# Shaping a minibinder against MsrA

A tryptophan, two positions along from a cysteine, offered the most distinctive landmark on our site: a broad aromatic ring in a neighborhood rich in tyrosines. The target was peptide methionine sulfoxide reductase MsrA, an enzyme that repairs oxidized methionine.

The target sequence: MSLSDRSKTALAATAALAFVAAAFWPQTRASAEDMQVVPAPKVDVPANGNTATAVLAGGCFWGVQGVFQHVKGVKDAVSGYSGGSKMTASYPVVSTGTTGHAETVKITYDPSEVSYGKLLQIYFSVVTDPTTLNAQGPDEGTQYRSNIFPTTPEQEKVAKAYIQQLQAAHVFRSPIVTKVTAFKAFYPAEGYHQNYLTLHPEQGYIAANDIPKVEGLKRLFPQEWKQGPVLTATN

Our starting point, an 83-residue binder with four helices: MELSKEEKELLKELKKEYYEKMNEKMKEQEEKGNGKFSEFYPLFLKDLDEMFENYFNIDSEEFKELMKDFPPLREAKERMKKR

The two are predicted to dock like this:
Amino acid sequence: MSLSDRSKTALAATAALAFVAAAFWPQTRASAEDMQVVPAPKVDVPANGNTATAVLAGGCFWGVQGVFQHVKGVKDAVSGYSGGSKMTASYPVVSTGTTGHAETVKITYDPSEVSYGKLLQIYFSVVTDPTTLNAQGPDEGTQYRSNIFPTTPEQEKVAKAYIQQLQAAHVFRSPIVTKVTAFKAFYPAEGYHQNYLTLHPEQGYIAANDIPKVEGLKRLFPQEWKQGPVLTATN
Amino acid sequence: MELSKEEKELLKELKKEYYEKMNEKMKEQEEKGNGKFSEFYPLFLKDLDEMFENYFNIDSEEFKELMKDFPPLREAKERMKKR
């Protein structure tokens, strides 16, 4: 016997509206003092050419974008959506947590200045908690999952090897649940989402959750730290 | 290939449900004195208006893809069948 139509409707309606509750949840401050540099990857992507792309999801893209905009060698970091379809790639739709999309940042970088492995080291050290399933900090939902979207086979090899390395070294107290998903498409987010951390540093959510990540980058990765963030165009 | 009357009515029902739940949450947050909510809420409403504006202008093929890829729309259809 199958579930009744009312049971299916109630379950799905609850899931669709859960995002709204999470978006307005009272915020607790993240502590930069709890961050630590995870071991560097033993295997990395060779530096080829002067432009490469990394696609990373690590919770709310306001903070993920803001951190990577302060990394030397990053040419651009655009907030958007990956993992779902074109038709569902908008903030209110992704916010339901039902689309397969993660809030994601597309990072364009110079591999001679910063490696893919270094970007992943920053990601696991100061950007995301890789042990929280379908959640990040105060944000719950599949759209806030940690997820790496390799754009080349070499990136896929490096990401998988690095997760295995960190898991074997017991760097985190719980299992790493970060997904590695083959990149298919990236859909830029609405313009007002871009550069949000830089434009709104005193906003309560930003001050509590994202500023500590940027300060963590500065403190723990001083060689990669860039004082002036590279801002993305909003056209 | 414009949307049918039924498809438009479904989008209107989904829109109504979204705004009703947002208004309920808004009232709860205002009672709690959550000041950050007042700054973010107008931006979210603008996105929601733009999202529905776009959905009302898709064609029937795009609507089929949306129905496939967006569970809340399918669930709204099931709720309307019970009315």

Every structure and outcome here came from a prediction, and real binding may differ. Each candidate was built on the best design so far and compared with it.

## p.Lys21Arg and p.Leu66Ile

We began with p.Lys21Arg and p.Leu66Ile, and the pair ranked worse. The binder's Lys21, in helix 1, had no lasting target contact, while Leu66, in helix 3, rested on target Met87. Isoleucine's branching may have spoiled that fit, but the new complex was too uncertain to tell.

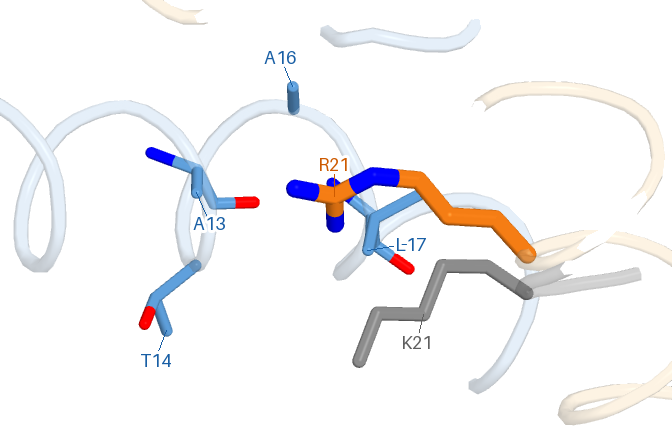
The p.Lys21Arg change near target Ala13, Thr14 and Leu17, with the old side chain gray, the new one orange and target residues blue. Dashes in these pictures mark polar contacts in a single prediction; the text goes by what most predictions agree on, which may be fewer bonds.

## p.Lys21Ile and p.Phe44Thr

The combination of p.Lys21Ile and p.Phe44Thr was disfavored by the calculation. In helix 2, the binder's Phe44 had lain against target Tyr91 and Pro92, a surface that small, polar threonine would probably cover poorly. No reliable pose emerged.

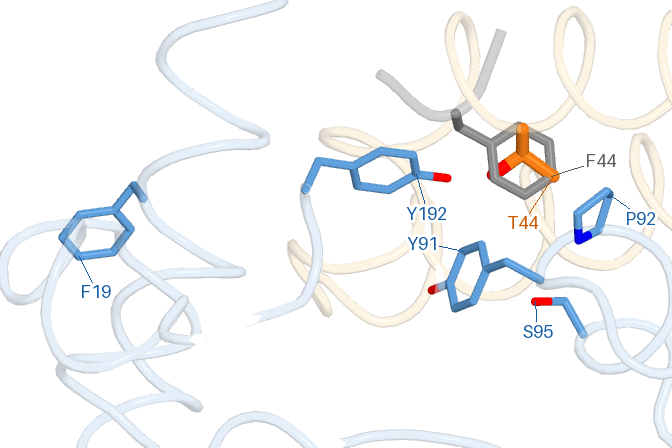
The p.Phe44Thr change beside target Tyr91 and Pro92.

## p.Lys25Tyr and p.Phe44Leu

Together, p.Lys25Tyr and p.Phe44Leu underperformed in silico. The binder's Lys25, in helix 1, had touched target Val20. Leucine kept position 44 hydrophobic but lacked the flat ring that suits a proline neighbor. With the placement uncertain, either change could have been responsible.

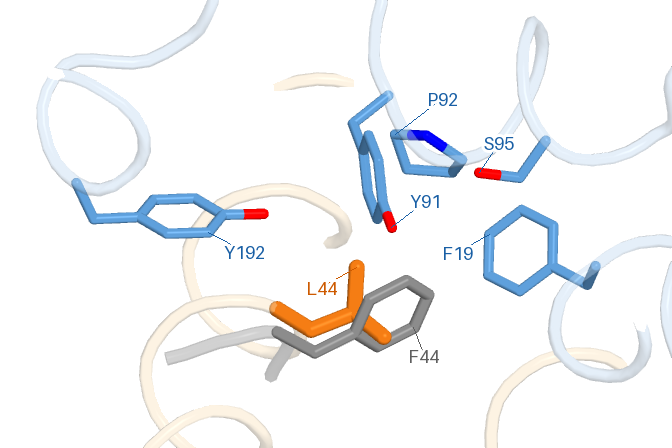
The p.Phe44Leu change next to target Tyr91 and Pro92.

## p.Phe40Glu and p.Leu43Tyr

With p.Phe40Glu and p.Leu43Tyr, both in helix 2, the ranking hardly moved. The binder shifted, and position 40 traded packing against target Trp62 and Tyr91 for a hydrogen bond to Tyr196. Tyrosine at 43 met target Tyr192, as leucine had. We still had the starting design as our reference.

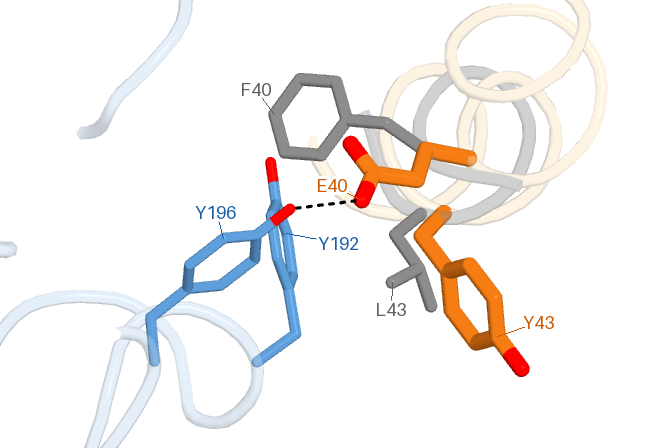
The p.Phe40Glu and p.Leu43Tyr changes with target Tyr192 and Tyr196.

## p.Tyr18Phe and p.Tyr55Trp

Next came p.Tyr18Phe and p.Tyr55Trp, which the calculation favored. In helix 1, the binder's Tyr18 had only grazed target Pro92, Val93 and Thr96; in the shifted pose, phenylalanine settled onto Thr96, perhaps helped by shedding the hydroxyl.

In helix 2, Trp55 preserved the tyrosine's hydrogen bond to the backbone of target Met87 and its contact with Val93, though not its packing on Met87. Both changes were carried forward, their contributions unseparated.

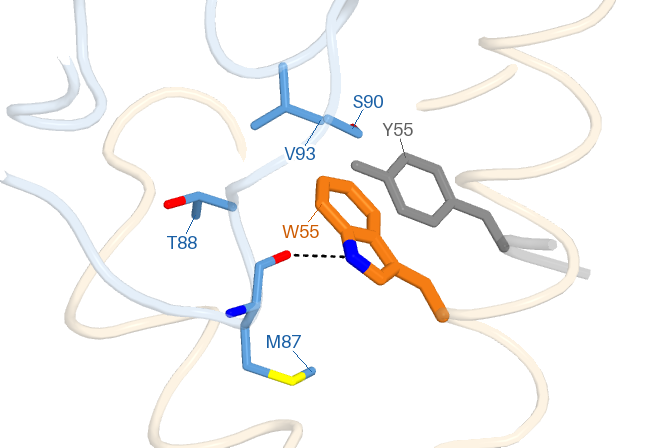
The p.Tyr55Trp change among target Met87, Thr88 and Val93.

## p.Lys25Arg and p.Asn34Leu

Pairing p.Lys25Arg with p.Asn34Leu left the ranking about level. As the pose moved, binder position 25 lost a glancing contact with target Ala21, while leucine at loop position 34 packed against target Phe24, which asparagine had only brushed. Neither change was kept.

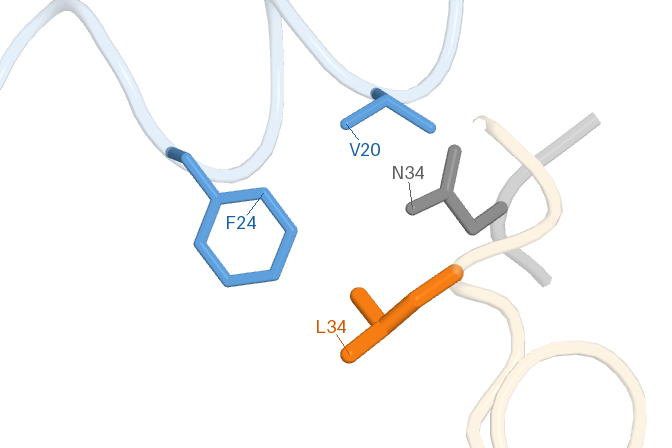
The p.Asn34Leu change near target Val20 and Phe24.

## p.Phe70Val and p.Arg79His

The candidate with p.Phe70Val and p.Arg79His ranked far worse. The binder's Phe70, in a loop, had spanned target Val93, Thr96 and Thr99, and Arg79, in helix 4, had leaned on Thr9. Valine was plausibly too short to bridge that patch, although no dependable pose was available to check.

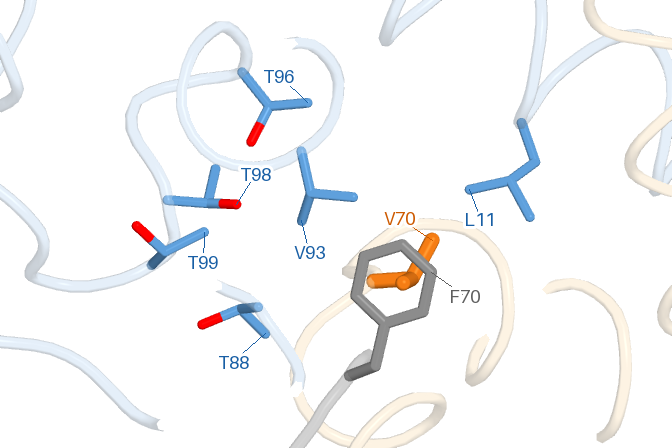
The p.Phe70Val change facing target Val93, Thr96 and Thr99.

## p.Phe44Trp and p.Arg79Phe

Introducing p.Phe44Trp and p.Arg79Phe gave a design predicted to bind more weakly. Its position was unresolved, so the old contacts, binder 44 with target Tyr91 and Pro92 and binder 79 with Thr9, could not be followed. Smaller and larger replacements for Phe44 had now both lost ground, suggesting a close fit, though each came with a second change.

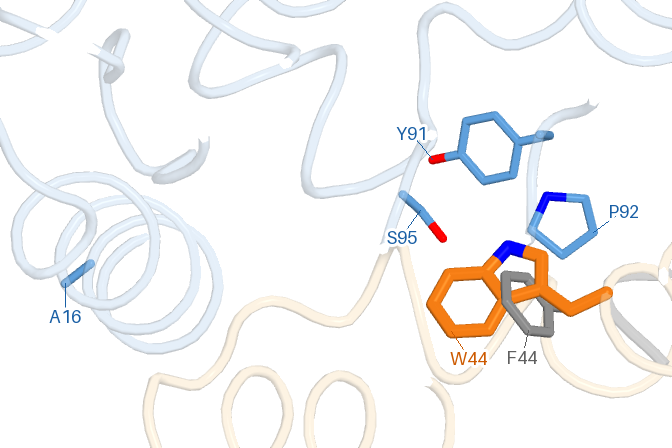
The p.Phe44Trp change alongside target Tyr91 and Pro92.

## p.Phe18Tyr and p.Trp55Phe

The calculation strongly disfavored p.Phe18Tyr with p.Trp55Phe, and found no trustworthy pose. The first change restored a hydroxyl to the ring that had sat on target Thr96. The second removed the donor to target Met87's backbone. Tyrosine and tryptophan could both supply that hydrogen bond and phenylalanine could not, a plausible reason for the loss.

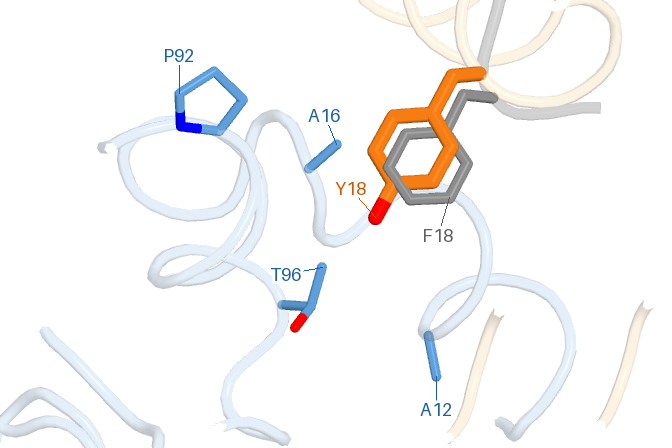
The p.Phe18Tyr change close to target Pro92 and Thr96.

## p.Asn34Phe

On its own, p.Asn34Phe made no appreciable difference to the ranking. The binder's asparagine had skimmed target Phe24, and the ring merely skimmed Val20 and Phe24. Extra hydrophobic bulk seemed to offer little in this loop, and it was dropped.

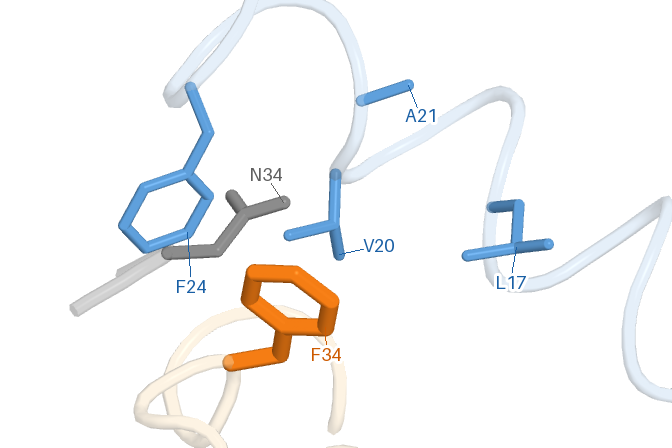
The p.Asn34Phe change by target Val20 and Phe24.

## p.Asn34Gly and p.Lys36Arg

A candidate carrying p.Asn34Gly and p.Lys36Arg ranked about the same. Glycine gave up the light touch on target Phe24. In the same binder loop, Lys36 had only just reached target Gln203, whereas arginine lay against Cys60 and Trp62 and formed a salt bridge with Asp139.

The binder also moved, its Glu39 gaining a hydrogen bond to target Gln203 and its Phe44 losing Pro92. Gains and losses may have cancelled, and neither change was retained.

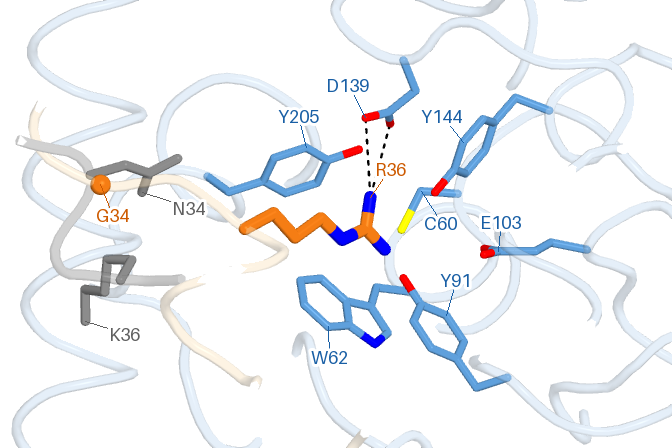
The p.Lys36Arg and p.Asn34Gly changes with target Cys60, Trp62 and Asp139.

## p.Phe40Asn

The single change p.Phe40Asn outperformed the best design so far in silico and took its place. The binder's Phe40 had rested on target Trp62; asparagine instead hydrogen-bonded to Tyr196. The pose shifted, and binder Lys36 came to lie against target Trp62 and Tyr205.

Removing the ring may have made room for the lysine. The hydrogen bond was perhaps not the whole story, since glutamate had reached Tyr196 too, alongside p.Leu43Tyr, without a gain.

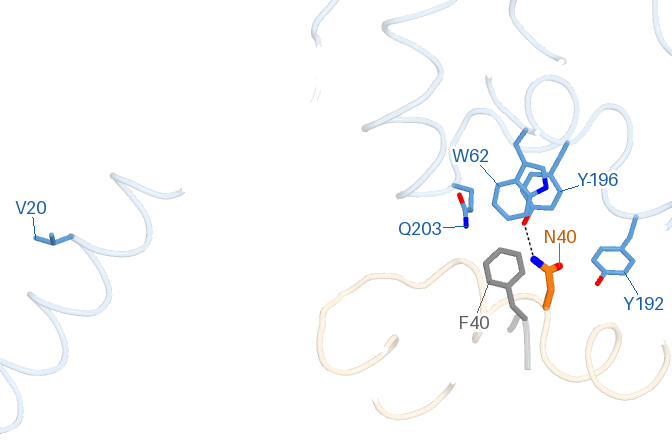
The p.Phe40Asn change amid target Trp62, Tyr192 and Tyr196.

## p.Lys21Ile and p.Leu48Met

With p.Lys21Ile and p.Leu48Met, the binder was predicted to bind more tightly, and both went forward. Position 21 still had no stable target partner, and methionine in helix 2 covered target Pro92 as leucine had. In the adjusted pose, binder Asn40 gained packing on target Tyr196 while Asp47 lost it on Tyr192. These contacts did not clearly explain the improvement.

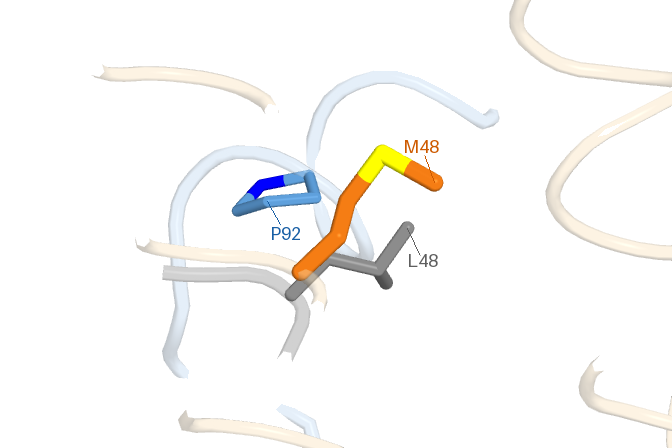
The p.Leu48Met change at target Pro92.

## p.Lys36Trp

Then p.Lys36Trp ranked far worse. By now the binder's Lys36 lay against target Trp62 and Tyr205, with a salt bridge to Asp139 and a hydrogen bond to Tyr144. Tryptophan touched Trp62 and Tyr91 but made neither polar link, and the displaced binder lost Asn40's contacts with target Tyr192 and Tyr196. This aromatic pocket apparently suited a slender chain with a positive tip, so lysine stayed.

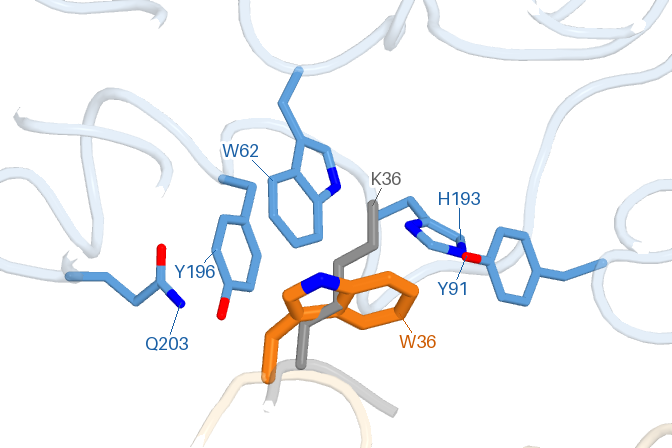
The p.Lys36Trp change against target Trp62 and Tyr91.

## p.Met22Asn and p.Ile58Met

The calculation favored p.Met22Asn with p.Ile58Met, and both were kept. In helix 1, the binder's Met22 had brushed target Pro92, Ser95 and Thr96; asparagine held no steady contact. At loop position 58, methionine took over isoleucine's packing on target Met87.

As the pose shifted, the backbone of binder Asn34 gained hydrogen bonds to target Gln203 and Tyr205, while Phe18 lost contact with target Pro92 and Leu66 with Met87. Better seating of the loop around Asn34 may explain the gain, but neither change could be credited alone.

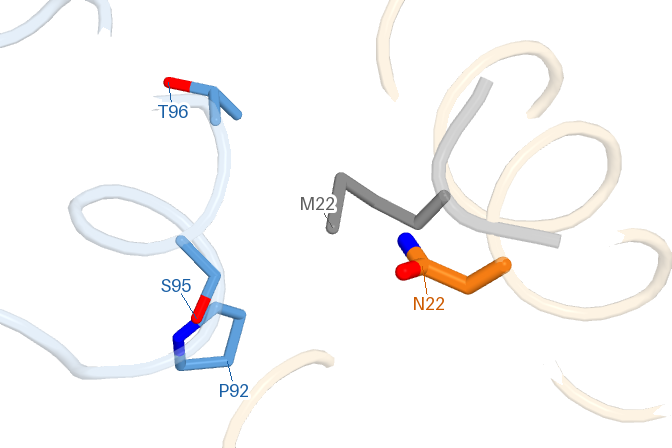
The p.Met22Asn change near target Pro92, Ser95 and Thr96.

## What the target asked of a binder

That candidate was the overall best. It ranked far better than the start, with a confidently predicted interface, and carried p.Tyr18Phe, p.Lys21Ile, p.Met22Asn, p.Phe40Asn, p.Leu48Met, p.Tyr55Trp and p.Ile58Met.

Its sequence: MELSKEEKELLKELKKEFYEINNEKMKEQEEKGNGKFSENYPLFLKDMDEMFENWFNMDSEEFKELMKDFPPLREAKERMKKR

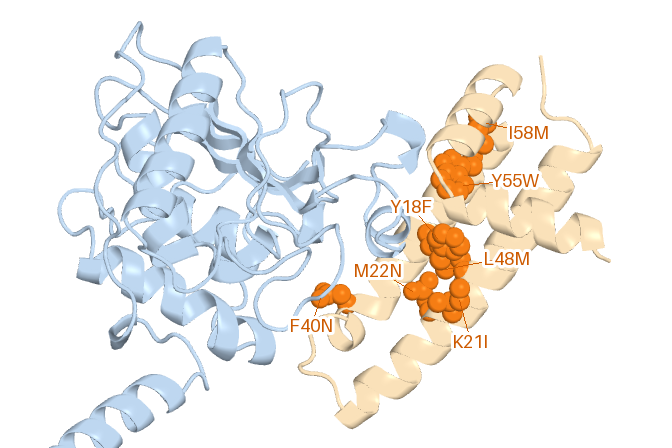
The final complex, with the target pale blue, the binder pale orange and side chains that differ from the start as orange spheres.

Around target Trp62, the predictions favored a long, positive side chain at binder position 36, reaching Asp139 and Tyr144, and a small polar one at 40, bonding to Tyr196. The binder's backbone at 34 and 35 secured the nearby edge at target Gln203 and Tyr205.

Along the target's stretch from Met87 to Thr99, they favored hydrophobic cover: phenylalanines at binder positions 18, 44 and 70, methionines at 48 and 58, and at 55 a ring able to donate a hydrogen bond to Met87's backbone. The support for these came from paired changes, so it was less direct.

The predictions argued most clearly against bulky rings at 36 and 40, and more tentatively against resizing Phe44, shrinking Phe70 or removing the donor at 55. Added hydrophobic bulk at 34 earned nothing.